Target, the polymerase beta nucleotidyltransferase domain-containing protein from Spirosoma (possibly just one domain of it): MNAGLPNEILEQITTVFQRNEAVEQAILYGSRAMGTHRLGSDIDLAVSGSGLTFSKLLSLMSQLEDLDLLYSFDVQQLEKITNADLIDHIKRVGICIYTASERANQA

Starting design, an 81-residue minibinder: SEKEELIRRIEEVRREYRGTPQDAVAAALERFLRLTDASLEEALELIEHLRKLHAGDRALQRVIARLRAMAEELYRRAAAQ

Computed backbone of the complex, before any changes:
């Protein structure tokens, strides 16, 4: 278990990030603090990347949902967040689960 | 602003559907609008994503259609200004 998720689940999620070159970083934070309705367990993600457009974000959401996990995903673009409370929350509790440099380190 | 008015109308939808899956769908749109610099056009794109995600759920499709109609009205109003 890492960041409250089984390692197999984390590996599936990071494989999706690896396939999406515009994603430079992904930070896991607590969806429970955001008041998100659950249809299952929530995975709250703030993703960043200079080339990450909204169209690419929606594609990423679809790819995560296609994993057909028992978890629901809530995905936001880190650079577009303006809410001060959420920014502070991510700074305090956010867990970086992916960086693009990890892809290079594994080569 | 029309974005602020959309948020207010979504809040009314959420109060109507409190504690149901419809509330959760409306909440996803509300969070997007409140937490980010999202435009009305991006809100419409998210609504379409939600429609596709929840294909086959008639109750969710009805609330999504209501959310789309609200966003389209306010988008047209903003464009006319």
């Amino acid at each position: 278990m890492n960041a409250g998720l089984p390692n197999e689940i984390l590996e599936q999620i990071t494989t999706v990030f690896q396939r999406n070159e515009a994603v430079e970083q992904a930070i896991l934070y607590g969806s429970r603090a955001m008041g998100t309705h659950r249809l299952g367990s929530d995975i709250d993600l703030a993703v960043s990347g200079s080339g990450l457009t909204f169209s690419k974000l929606l594609s990423l959401m679809s790819q995560l949902e296609d994993l057909d996990l028992l978890y629901s995903f809530d995905v936001q673009q880190l650079e577009k967040i303006t809410n001060a409370d959420l920014i502070d929350h991510i700074k305090r509790v956010g867990i970086c689960i992916y960086t693009a440099s990890e892809r290079a380190n594994q080569a | 602003s029309e974005k602020e008015e959309l948020i207010r109308r979504i809040e009314e939808v959420r109060r109507e559907y409190r504690g149901t899956p419809q509330d959760a769908v409306a909440a996803a749109l509300e969070r997007f609008l409140r937490l980010t610099d999202a435009s009305l056009e991006e809100a419409l794109e998210l609504i379409e994503h939600l429609r596709k995600l929840h294909a086959g759920d008639r109750a969710l499709q009805r609330v999504i259609a209501r959310l789309r109609a609200m966003a389209e009205e306010l988008y047209r109003r903003a464009a006319a200004q």

The site on the target had a helical side, with hydrophobic F54, L58 and M61 followed by polar S62 and E65. It also took in a stretch from K80 to L86, running through the loop residues I81, T82 and N83, and a polar patch made up of Y29 and the strand residues D44, D74 and Q76.

In the starting design, the binder's second helix placed R31 in a salt bridge with target D74, F32 against target F54, and L35 against target N83 and L86. The loop after it brought T36 and D37 to target K80. The binder's third helix laid E42, E45, H49 and L53 along the helical side of the site.

Every structure and binding outcome here is a prediction from a modeled interface, and nothing was measured. Each round changed the baseline, meaning the best design so far, and was compared with it.

## Round 1: positions 35 and 37

With L35A+D37T, binding was expected to fall far below the baseline. Binder L35, at the end of helix 2, had rested against target N83 and L86 while its backbone hydrogen-bonded to those of T82 and N83. Binder D37 had held target K80 through both a backbone hydrogen bond and a salt bridge.

The variant could not be placed reliably on the target. Alanine removes most of a hydrophobic side chain and threonine removes a negative charge, so either could have been responsible.

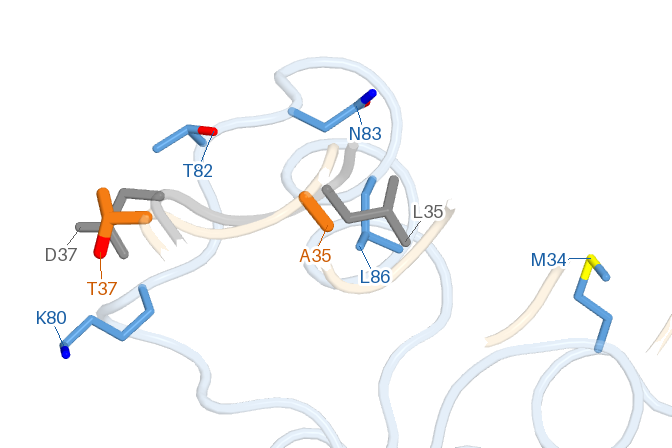
L35A+D37T near target K80, T82, N83 and L86, with old side chains in gray, new ones in orange and target residues in blue. Each close-up shows one of several predicted models, with close polar atoms joined by dashes; a bond that most other predictions lack is treated as absent in the text.

## Round 2: position 45

E45I was predicted to be neutral for binding. The glutamate in binder helix 3 had leaned on target F54, and isoleucine did the same, while binder H49 lost its contact with target M61. A hydrophobic side chain might seem the better neighbor for an aromatic ring, but it brought no net benefit, and the baseline stayed.

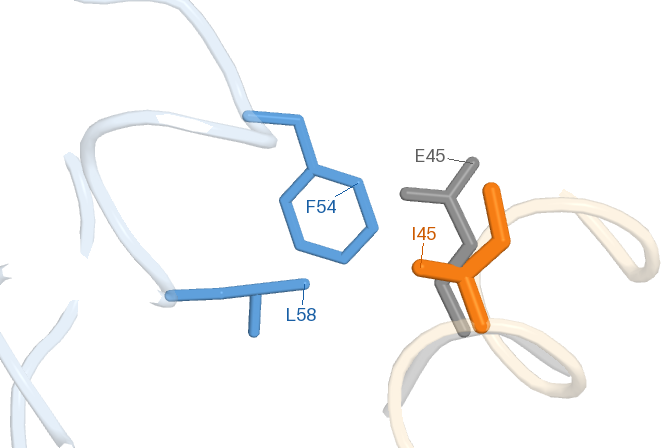
E45I beside target F54 and L58.

## Round 3: positions 24 and 37

The A24V+D37Y variant performed far worse than the baseline in the prediction, with no dependable binding arrangement. Binder A24, in helix 2, had made no lasting contact with the target. Tyrosine at 37 put a bulky neutral ring where a small acid had paired with target K80. That makes it the likelier culprit, though valine at 24 could also have disturbed the binder's own packing.

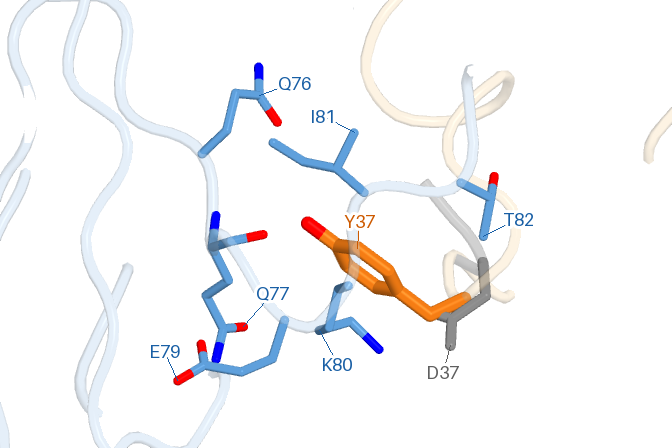
D37Y laid onto the earlier design's pose, with target Q76, K80, I81 and T82.

## Round 4: positions 36 and 42

T36P+E42G was expected to weaken binding greatly. Binder T36 had nestled against target K80 and I81, while binder E42, in helix 3, had touched target F54 and formed a salt bridge with K80.

No convincing complex emerged. Proline restricts a loop's backbone and cannot donate a backbone hydrogen bond, and glycine leaves no side chain to reach F54 or K80. Both are plausible causes.

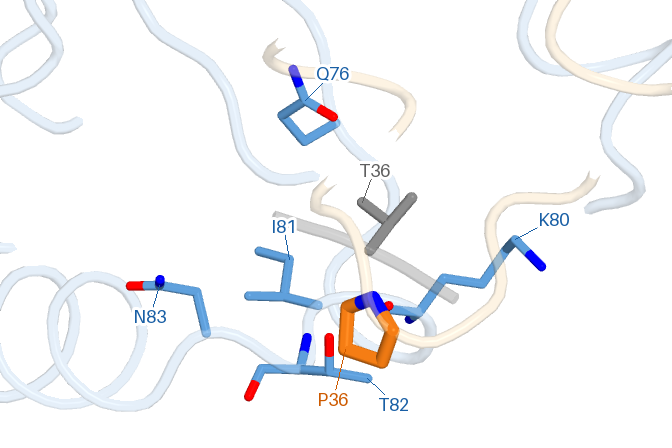
T36P laid onto the earlier design's pose, near target K80, I81, T82 and N83.

## Round 5: positions 31 and 36

For this binder, R31H+T36Y was predicted to hinder binding severely, and its position on the target became uncertain. Histidine is shorter than arginine and mostly uncharged at neutral pH, making it a poor substitute in the salt bridge to target D74. Tyrosine may also have been too large for the space T36 had occupied beside target K80 and I81.

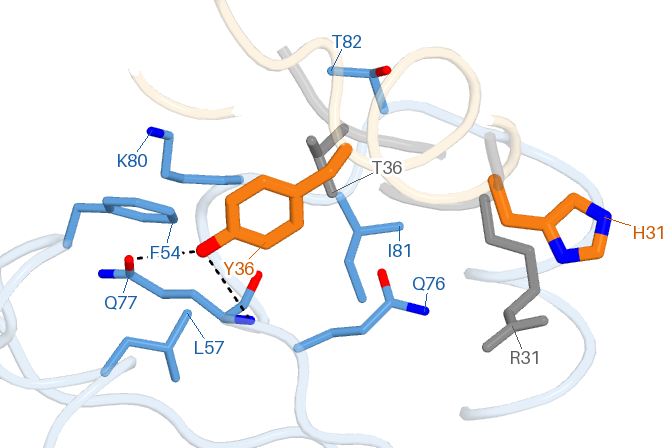
R31H+T36Y with target F54, Q76, K80 and I81.

## Round 6: positions 31 and 46

Against the target, R31P+L46M fared much worse than the baseline in the model. Proline at binder position 31 gave up the salt bridge to target D74 and found no steady partner. In helix 3, binder L46 had only grazed target F54 and L58, whereas methionine settled against M61.

Any benefit from that contact was apparently outweighed. Proline is the natural suspect, since it both removes the charge and tends to disrupt a helix, but it was never tested alone.

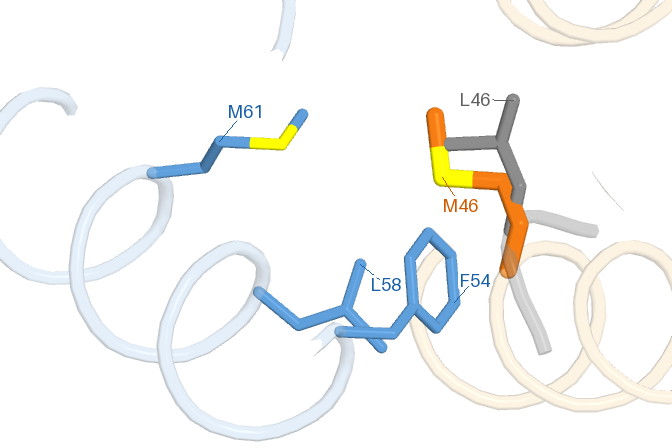
L46M alongside target F54, L58 and M61.

## Round 7: positions 17 and 35

With Y17L+L35V, predicted binding improved, and the pair was carried into a new baseline. Binder position 17, in helix 1, had no steady target contact before or after. Valine at 35 kept the backbone hydrogen bonds to target T82 and N83 and the packing on N83 and L86. Nearby, binder R31 now packed against target D74 as well as pairing with its charge.

A shorter hydrophobic side chain may have let helix 2 sit closer to the target. The contacts changed little, however, and an indirect contribution from Y17L cannot be excluded.

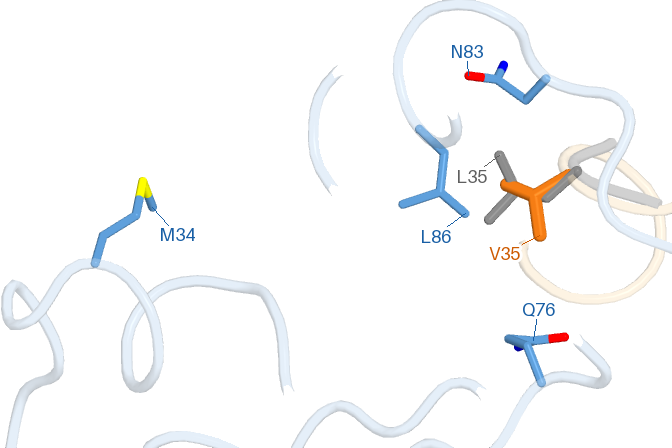
L35V among target M34, Q76, N83 and L86.

## Round 8: positions 34 and 42

R34A+E42W was computed to be very damaging to binding, leaving no trustworthy placement. Binder R34, in helix 2, had only brushed target N83, so alanine removed little direct contact. Tryptophan could in principle stack on target F54, but it cannot replace the salt bridge from binder E42 to target K80, and its bulk may have crowded the site.

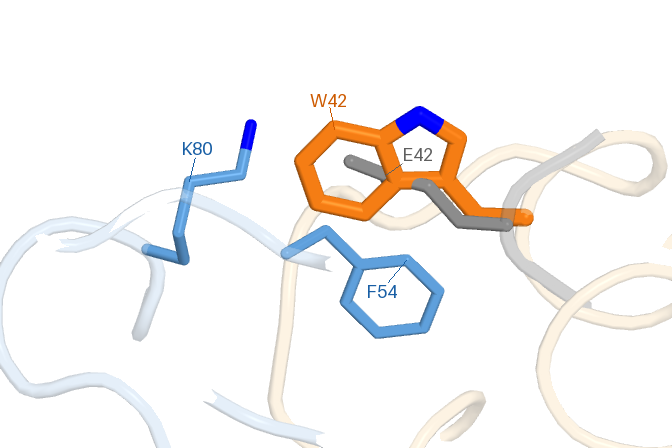
E42W with target F54 and K80.

## Round 9: positions 35 and 42

The V35K+E42M variant was predicted to perform far below the baseline, and it too lacked a reliable fit. Lysine put a long, charged side chain where binder V35 had met target N83 and hydrophobic L86. Methionine at 42 could still suit target F54, but offered K80 no countercharge. Together, the changes probably made the binder less welcoming to that target lysine.

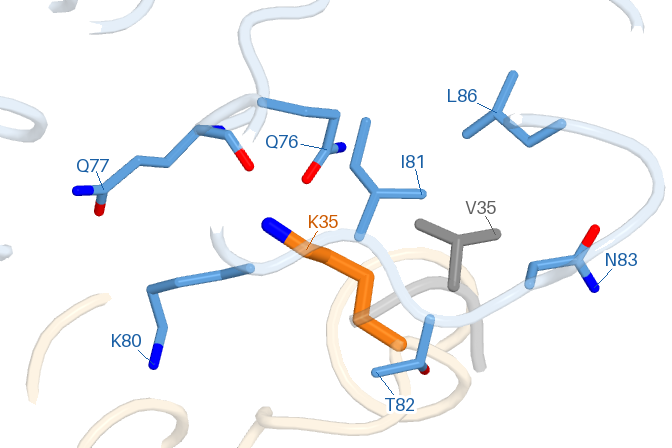
V35K laid onto the earlier design's pose, near target K80, T82, N83 and L86.

## Round 10: position 31

Once R31K was in place, binding was expected to rise, and this variant became the baseline. Arginine had packed on target D74 and formed a salt bridge with it. Lysine kept both interactions, and added a salt bridge to target D44 and a hydrogen bond to target Y29. Binder T36 also regained contact with target I81.

Here the gain belongs to a single change. Both residues are positive, so geometry probably made the difference: lysine's compact amino group seems to fit among these partners better than arginine's broad, flat tip.

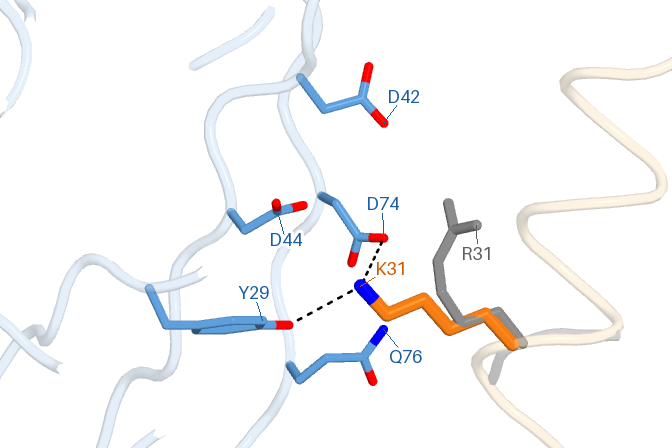
R31K with target Y29, D44, D74 and Q76.

## Round 11: positions 34 and 45

R34K+E45D had essentially no effect on predicted binding and was not kept. Like the arginine before it, binder K34 only skimmed target N83, and binder D45 rested on target F54 as glutamate had. Both swaps preserved charge, and neither found a new partner.

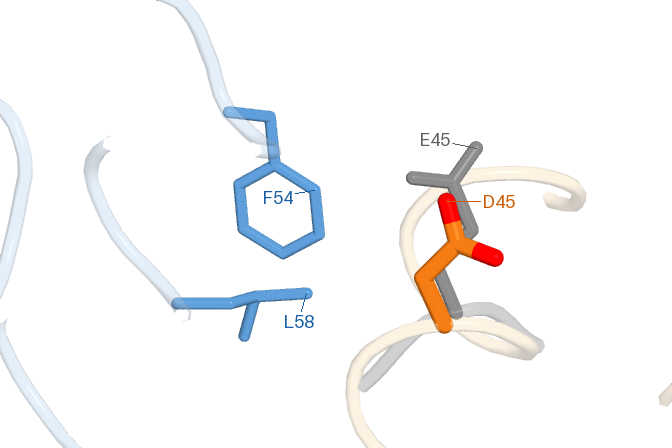
E45D next to target F54 and L58.

## Round 12: positions 36 and 49

In the model, T36E+H49W did far worse than the baseline. Glutamate at binder position 36 lost threonine's contacts with target K80 and I81, despite having the opposite charge to K80. Tryptophan at 49 kept histidine's packing on target L58 and M61 but no longer touched S62.

The losses spread further. Binder K31 let go of target Y29 and D44, and binder D37 stopped packing on target K80. This suggests that one or both replacements shifted how the whole binder sat.

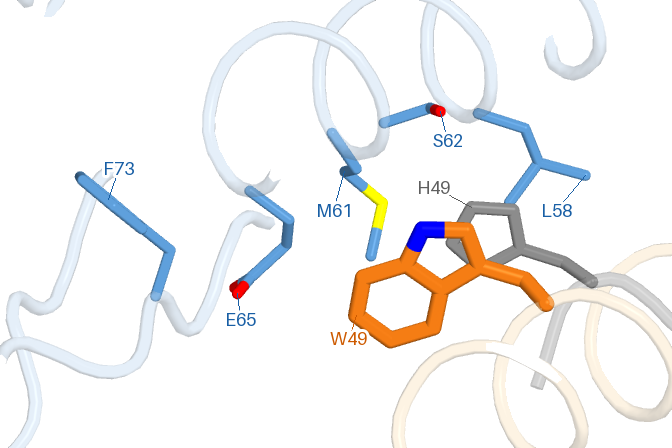
H49W against target L58, M61, S62 and E65.

## Round 13: positions 45 and 53

With E45G+L53K, binding was predicted to strengthen, and both changes joined the baseline. Glycine at binder position 45 gave up the packing on target F54, leaving only a faint touch on F54 and L58. Further along helix 3, lysine at 53 kept leucine's contact with target E65 and added a salt bridge to it. Binder H49 also gained a hydrogen bond to E65.

Giving an acidic residue a positive partner is the simplest explanation, especially as earlier swaps at 45 had mattered little. Still, glycine may have helped by making room, and neither change was tried alone.

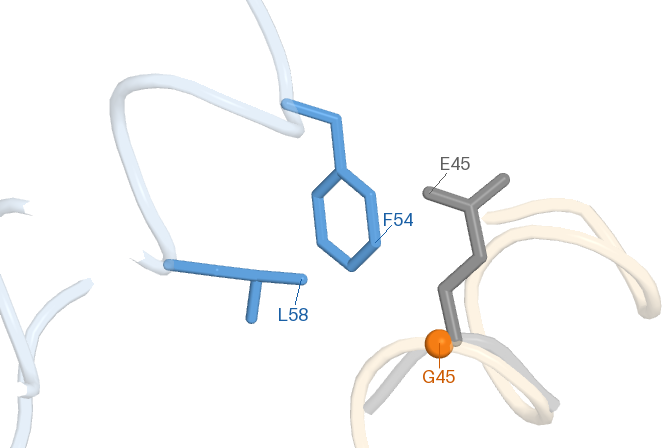
E45G near target F54 and L58.

## Round 14: position 35

V35T was expected to hurt binding badly. Threonine kept binder V35's backbone hydrogen bonds to target T82 and N83, still packed on N83 and L86, and even added a hydrogen bond to target Q76.

The contacts therefore do not explain the drop. Threonine is nearly valine's shape, with a hydroxyl in place of a methyl, so one inference is that burying a polar group near target L86 cost more than the new bond repaid.

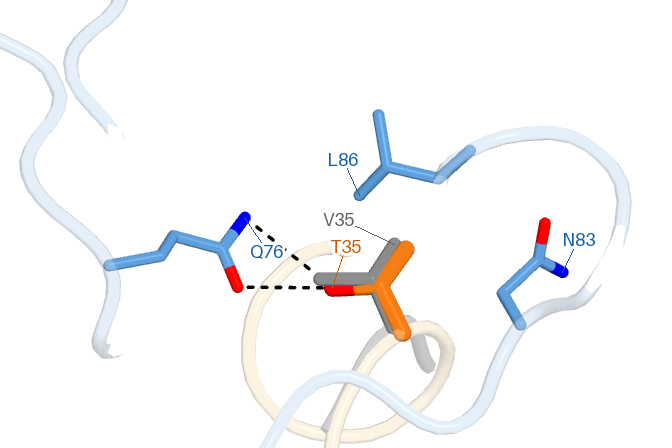
V35T with target Q76, N83 and L86.

## Round 15: positions 42 and 46

The E42Y+L46I variant fell far short of the baseline in predicted binding and had no credible docked arrangement. Tyrosine removed binder E42's salt bridge to target K80 and added bulk beside F54. Binder L46, by now packed on target M61, became isoleucine, which branches closer to the backbone and may fit there differently. Either change could have contributed.

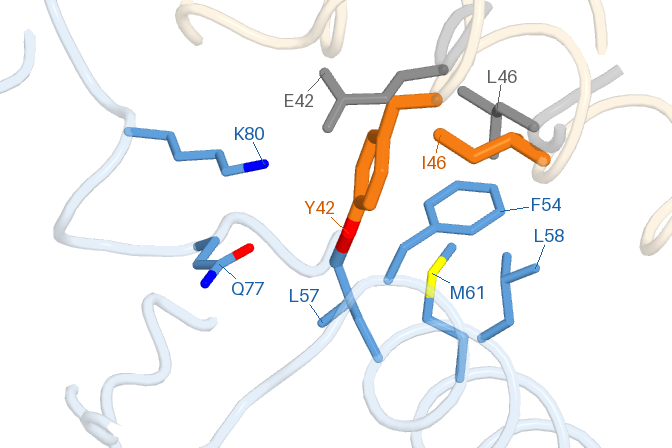
E42Y+L46I with target F54, L58, M61 and K80.

## Round 16: position 46

With L46V, binding was expected to decline, so the baseline was retained. Leucine had reached target M61, whereas the shorter valine touched F54. Binder H49 also lost its packing on target L58 and its hydrogen bond to E65. Leucine's reach probably helped keep helix 3 aligned along the target.

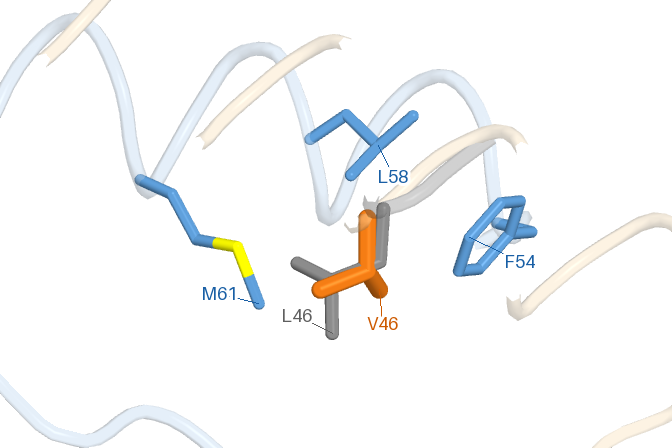
L46V among target F54, L58 and M61.

## The final design

The best design came from round 13 and carried Y17L+R31K+L35V+E45G+L53K. It was predicted to bind far better than the starting design, with a confidently modeled interface.

Final sequence: SEKEELIRRIEEVRRELRGTPQDAVAAALEKFLRVTDASLEEALGLIEHLRKKHAGDRALQRVIARLRAMAEELYRRAAAQ

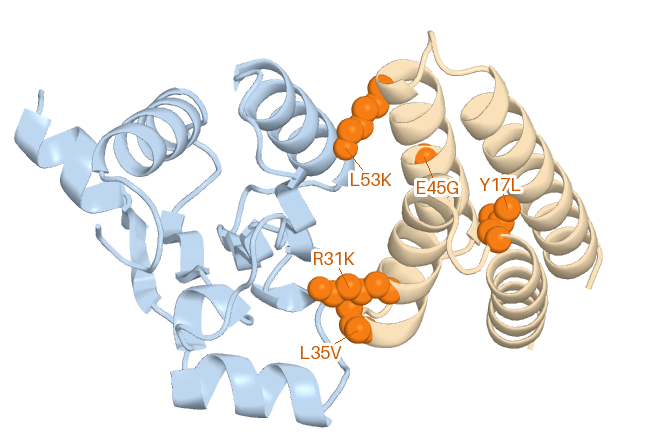
The whole final complex, with the target in pale blue, the binder in pale orange and side chains that differ from the start as orange spheres.

## What this target wants

The predictions favor positive side chains facing the target's acids. Lysine at binder position 31, reaching target Y29, D44 and D74, has the clearest support. Lysine at 53 complements target E65, although it arrived together with glycine at 45.

Around target K80, they favor keeping binder D37 and E42 acidic and T36 small. Every variant that altered one of these did far worse, though each also carried a second change. Position 35 appears to need a modest hydrophobic side chain such as valine, packed on target N83 and L86 with its backbone bonded to T82 and N83.

Along the helical side, the modeled interface rests on binder F32 against target F54, L46 against M61, and H49, which packs on L58 and M61 while hydrogen-bonding to S62 and E65. F32 was never varied, and position 45 looked forgiving.

The predictions argue against threonine at 35 and valine at 46, each unfavorable on its own. With less certainty, they discourage proline at 31 or 36, loss of charge at 31, 37 or 42, and large aromatic side chains at 36, 37, 42 or 49.